Varying a minibinder against the BIG2 domain of the phage T3 minor capsid protein

Target, from the BIG2 domain of the Enterobacteria phage T3 minor capsid protein: TGVTLSQKTMTLVEGASRALTGTVQPSDANQSLSWSSSAEDVAVWEAGKVVAKGVGTADITATTSNG

Starting minibinder, 94 residues: SNNKAKVHTLDPNMPGAEEVLKMMQKADDKINAVDVITDKTLKKIFKILDDLLKDLKKAVKPSGKDGKKLLKIAQKAIDEIKEILAEMFAAENS

Structure prediction before any mutation:
Amino acid sequence: TGVTLSQKTMTLVEGASRALTGTVQPSDANQSLSWSSSAEDVAVWEAGKVVAKGVGTADITATTSNG
Amino acid sequence: SNNKAKVHTLDPNMPGAEEVLKMMQKADDKINAVDVITDKTLKKIFKILDDLLKDLKKAVKPSGKDGKKLLKIAQKAIDEIKEILAEMFAAENS
Repeated sequence: TGVTLSQKTMTLVEGASRALTGTVQPSDANQSLSWSSSAEDVAVWEAGKVVAKGVGTADITATTSNG
Repeated sequence: SNNKAKVHTLDPNMPGAEEVLKMMQKADDKINAVDVITDKTLKKIFKILDDLLKDLKKAVKPSGKDGKKLLKIAQKAIDEIKEILAEMFAAENS
């Protein structure tokens, strides 16, 4: 199984948001995803969007419930 | 696996930030259009990123100290894009 995000890289200004979605492969697998950020003071994923919080760089990671 | 996205956040109030944002988002669009990371496409993307850095240096130069600070942020962002793309390549071609 795998996870594919709609974007590999994204650039925002503080206060902006932009859509980021993920899909699980194969399409008939459980589609539940957990989202994490390497730097929540820079960016987080909320409700289908990356929300820019502060200057810097963050990894936004989606993982399946089974890891 | 393509389960990570690199996010770079800029300060919109820095002089030159609008131009840097547009330039970086244009590069993001080119990178995000690549379906498969191969040896050849990775080399092409790295050249795009190197050329972007050269263009960014020119674009921020008139902004003096604020331009240097903005460039440092953009340089770090470019380096981190290269890192994640190399990781994706290694994962697919191990």

The binder's first strand lies between two stretches of the target, pairing through backbone hydrogen bonds with target residues 3 to 14 on one side and 56 to 62 on the other. Its first helix covers target Q7 to V13, and its third helix touches target K8, V55 and T57.

All structures and binding effects here are computed predictions, and none has been measured. Each round mutates the best design so far, called the reference. Target residues are always marked as such, and all others belong to the binder.

Might L21W make this a weaker binder? Yes, it is predicted to be weaker. In the first helix, leucine rests against target T11, L12 and V13. Tryptophan keeps those contacts and hydrogen bonds to the target T11 backbone, but N2 loses its strand pairing. The large ring may disturb how the binder sits.

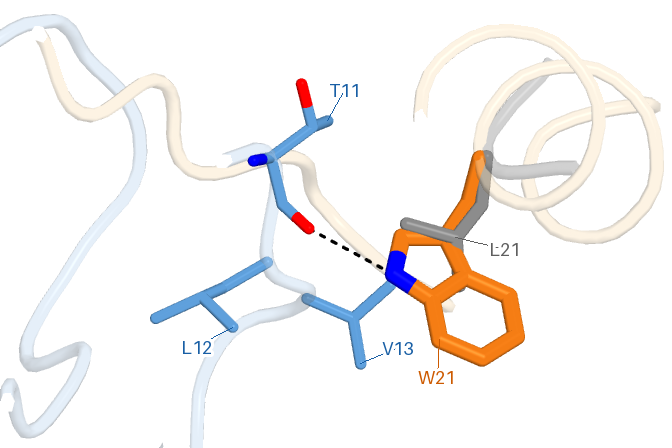
L21W beside target T11, L12 and V13, with the old side chain gray, the new one orange and target residues blue. Throughout, dashed lines are the polar contacts of just the one model drawn; only those that persist from model to model count as bonds in the text.

Would K4S+L21Y make the binder better? Probably not; the prediction is worse. On the strand, serine replaces lysine's packing against target T61 with a hydrogen bond. Tyrosine keeps leucine's contacts and bonds to target R18, while Q25 loses its bond to target T11. A ring at 21 may again be unwelcome, though either mutation could be responsible.

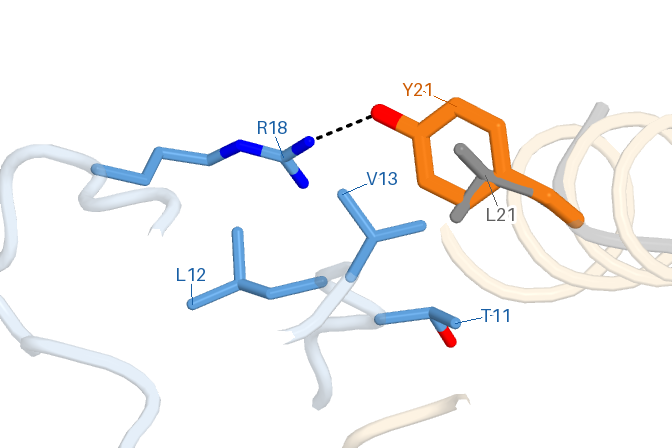
L21Y with target T11, L12, V13 and R18.

Would E80D be preferred over the reference? No, neither is expected to bind better. The shorter acid in the third helix hardly reaches target T57, which suggests that glutamate's contact there matters little.

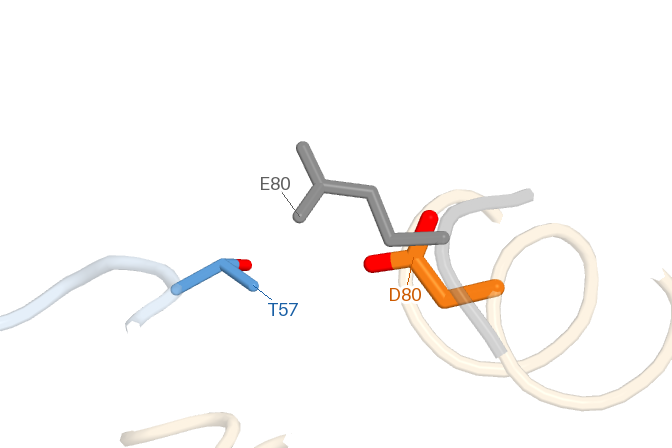
E80D with target T57.

Should I prioritize N2S when choosing binders to make? There is no particular reason to, as predicted binding is about unchanged. Position 2 gives up backbone pairing with target V3 and L5 and rests against target T63. S1 now pairs with target T64, perhaps compensating.

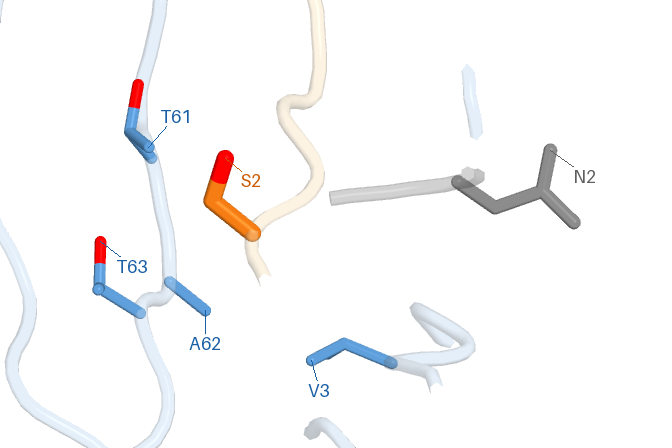
N2S, with the old binder laid onto the new pose, near target V3, T61, A62 and T63.

How does K4R bind compared with the reference? It is modelled to bind slightly more tightly, and becomes the reference. Both side chains lie against target T61, so the contacts do not explain the gain.

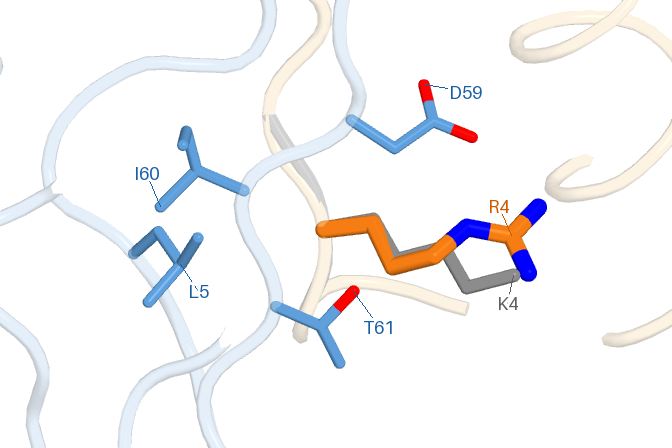
K4R with target L5, D59, I60 and T61.

Does K6W+D28H do anything to binding? Yes, it slightly strengthens predicted binding, and both mutations carry forward. Tryptophan keeps the strand's backbone bonds and lies against target T9 and T57, but loses lysine's salt bridge to target D59. In the first helix, histidine preserves aspartate's hydrogen bonds to target T9 and T11 and adds packing against the latter. Neither mutation can be credited alone.

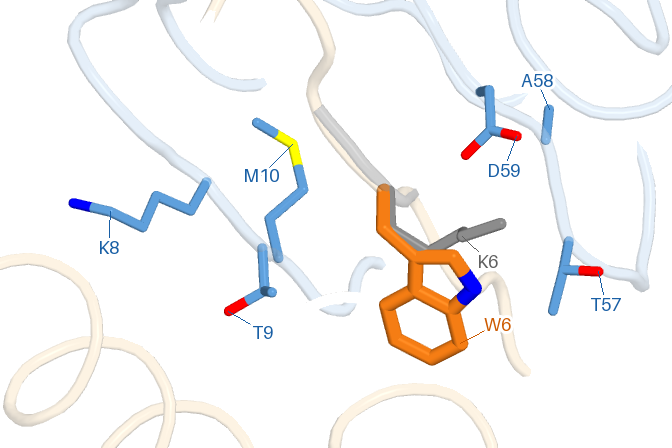
K6W with target T9, T57 and D59.

Could T9V weaken the binder? It is predicted to be about equivalent. Near the strand's end, threonine's side chain bonds to the backbone of target G54 and G56. Valine cannot do so, but packs more broadly, adding target E14, V42, G54 and V55, in what may be an even trade.

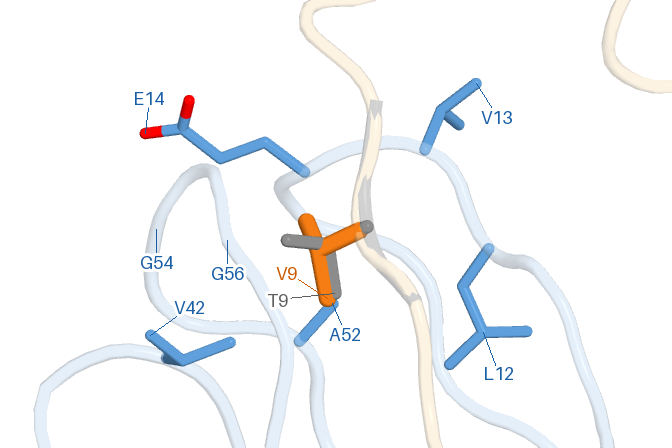
T9V with target E14, V42, A52, G54 and G56.

Would R4H+H28Y improve the binder? Probably not; it looks far worse in the prediction. H4 still touches target D59 but lacks arginine's dependable positive charge. Y28 covers target T9, M10 and T11 without any of histidine's hydrogen bonds. Either loss could contribute.

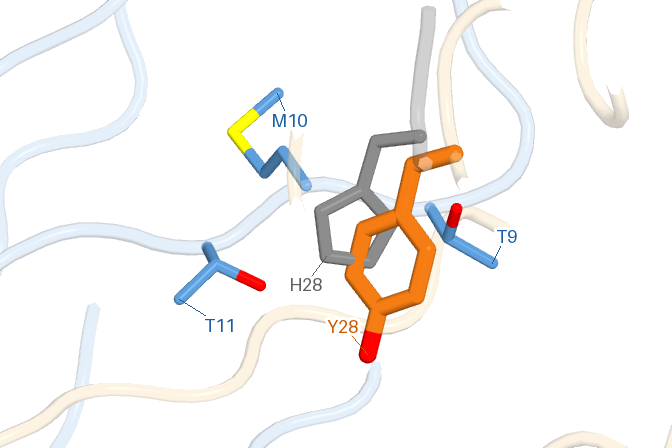
H28Y with target T9, M10 and T11.

Would L21F be preferred for engaging the target? No, the reference is predicted to bind slightly better. Phenylalanine meets target T11, L12 and V13 as leucine does, while H8 loses contact with target T11. Together with tryptophan and tyrosine, this suggests that aromatic bulk fits poorly here.

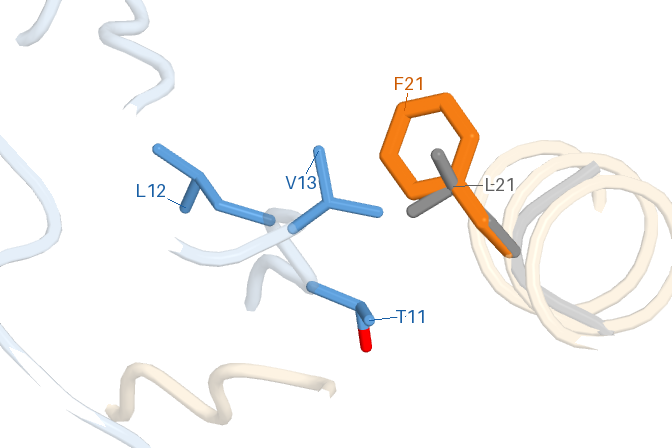
L21F with target T11, L12 and V13.

Should I prioritize N2H+H8A? Not particularly, since computed binding is about the same. H2 settles against target T61 and T63, where asparagine only grazed the opposite target strand. A8 loses histidine's contact with target T57 but keeps its backbone bonds to target M10 and L12. The effects may be small or may cancel.

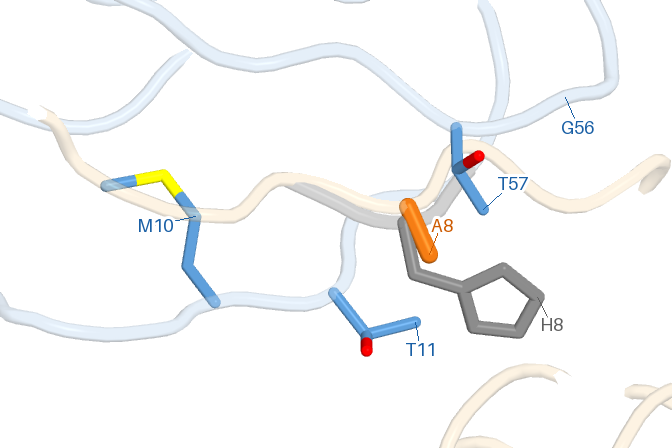
H8A with target M10, T11, G56 and T57.

How does Q25S+H28D compare with the reference? It is expected to bind more weakly. Position 25, in the first helix, only brushes the target with either residue. Aspartate at 28 retains the hydrogen bonds but loses packing against target T11, a plausible cost that this pair does not isolate.

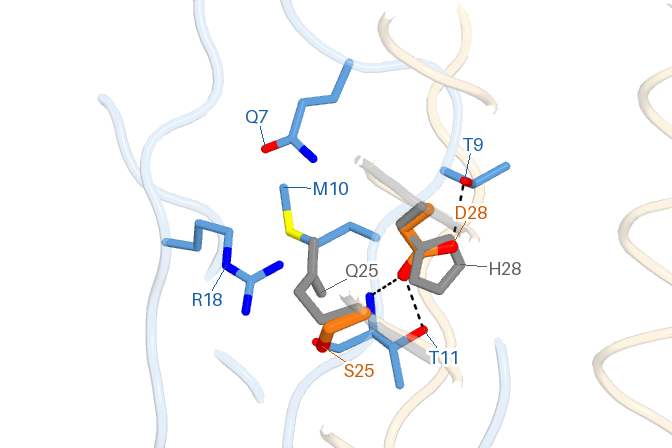
H28D and Q25S with target T9, M10, T11 and R18.

Does L21T+E80N affect binding at all? Not really; it is predicted to be neutral. Threonine still reaches target T11, L12 and V13, so a smaller side chain seems acceptable at 21. N80 has no lasting target contact, but E80 only skims target T57 in the reference.

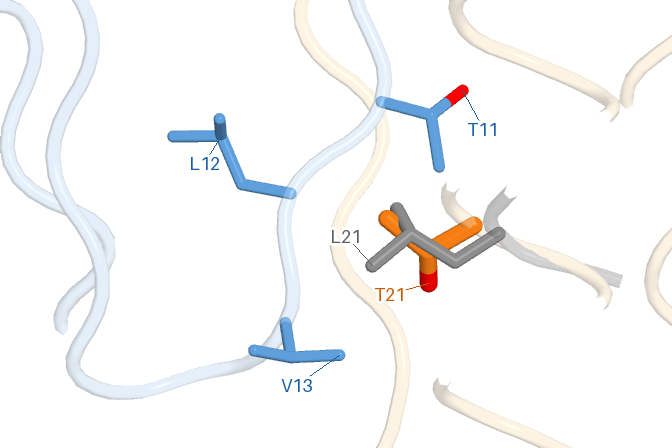
L21T with target T11, L12 and V13.

Is the binder any weaker with Q25E? No, it is modelled as about equivalent. Glutamate turns a glancing contact into a salt bridge with target R18. Such pairs often gain little, because both charges must give up interactions with water, and that may apply here.

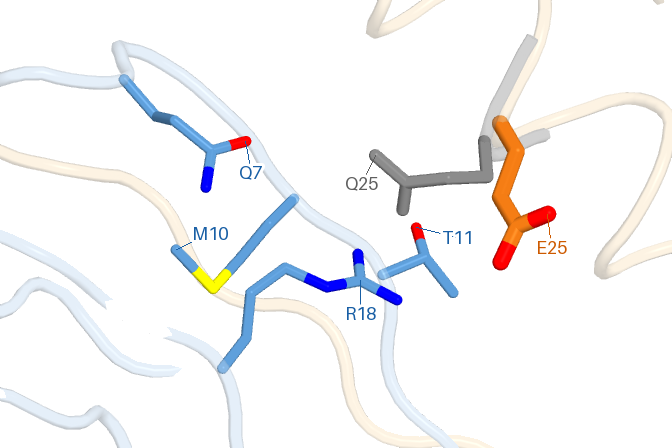
Q25E with target Q7, M10, T11 and R18.

Would R4D+A5I make a better binder? Probably not; predicted binding is far worse. Aspartate puts a negative charge beside target D59, itself an acid. Alanine's methyl group touches only target L20, whereas isoleucine also meets target L5, Q7 through M10, and I60. Repulsion, crowding or both are likely causes.

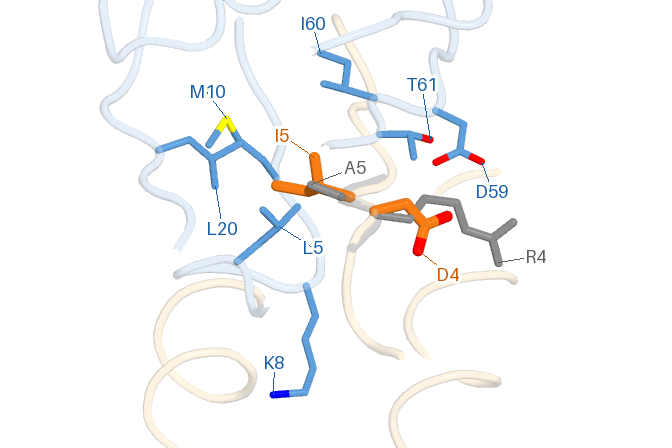
A5I and R4D with target L5, M10, L20, D59, I60 and T61.

Would N2H+W6R be preferred over the reference? Yes, it is predicted to bind better, and becomes the reference. R6 restores the salt bridge to target D59 while keeping contact with target T57, and H2 lies against target T61 and T63. The neutral result for N2H+H8A hints that arginine matters more, but H8A could have masked a benefit from H2.

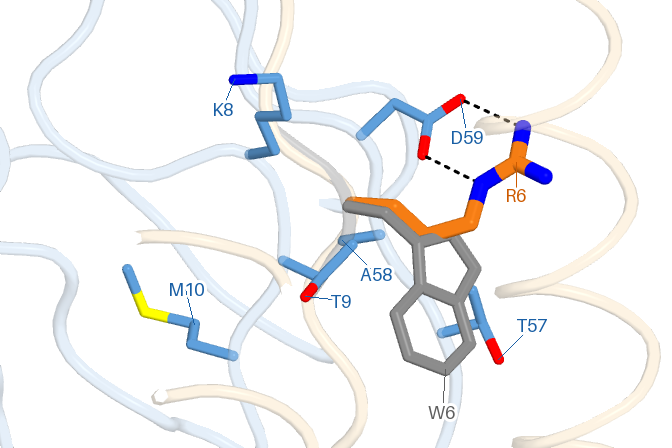
W6R with target T9, T57 and D59.

Should H28L be a priority to make? No, predicted binding falls. Leucine still touches target T9 and M10, but loses the hydrogen bonds to target T9 and T11 and the packing against the latter. As a lone mutation, it is clearer evidence that these threonines suit histidine's polar ring.

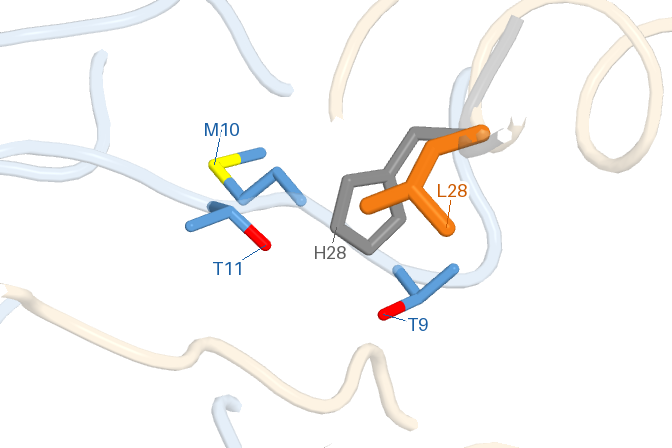
H28L with target T9, M10 and T11.

How does S1W bind relative to the reference? It is computed to bind more weakly. At the binder's tip, tryptophan keeps the backbone bonds to target T64 and adds contacts with target T1, G2, V3 and G67. Farther along, binder T9 shifts its hydrogen bonds, but the contacts offer no clear explanation for the decline.

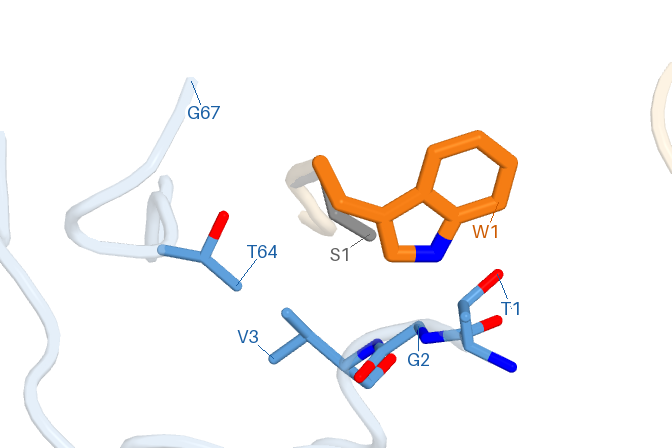
S1W with target T1, G2, V3, T64 and G67.

Does L10F+I84F change binding? Yes, it weakens it in the prediction. F10, at the strand's end, keeps leucine's contacts, and F84 in the third helix gains packing against target T9. Meanwhile E80 and M88 lose touch with target T57 and K8, respectively, so the added bulk may displace that helix.

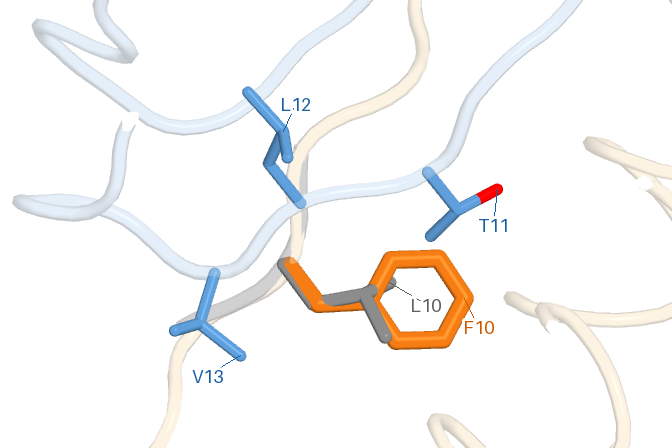
L10F with target T11, L12 and V13.

The best design overall carries N2H+K4R+K6R+D28H relative to the start. It is predicted to bind far better than the start, with a confidently modelled interface.

Its sequence: SHNRARVHTLDPNMPGAEEVLKMMQKAHDKINAVDVITDKTLKKIFKILDDLLKDLKKAVKPSGKDGKKLLKIAQKAIDEIKEILAEMFAAENS

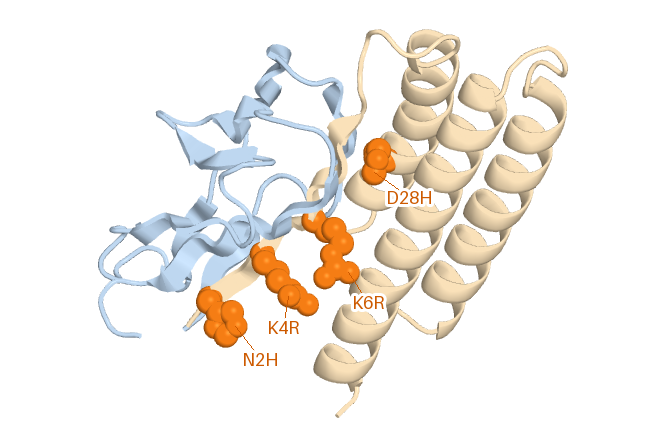
The whole final complex, with the target pale blue, the binder pale orange and side chains that differ from the start as orange spheres.

What does this target want from a binder? The predictions favor a strand paired with the target backbone along both edges, with binder positions 3 to 10 at its core. They favor arginine at 4 and 6, where both form salt bridges with target D59 in the best design, and a small alanine at 5, facing target L20. In the first helix they favor histidine at 28, which both hydrogen bonds to and packs against target T9 and T11, and a modest, nonaromatic side chain such as leucine at 21. Positions 2, 8, 9, 25 and 80 appear more tolerant.

The predictions argue against aromatic rings at 21, tryptophan at 1, and giving up the hydrogen bonds at 28. From paired mutations only, they also caution against an acid at 4 and extra bulk at 5, 10 or 84. Several variants gain contacts and still fare worse, so the predictions favor matching size, charge and hydrogen bonding over simply touching more of the target.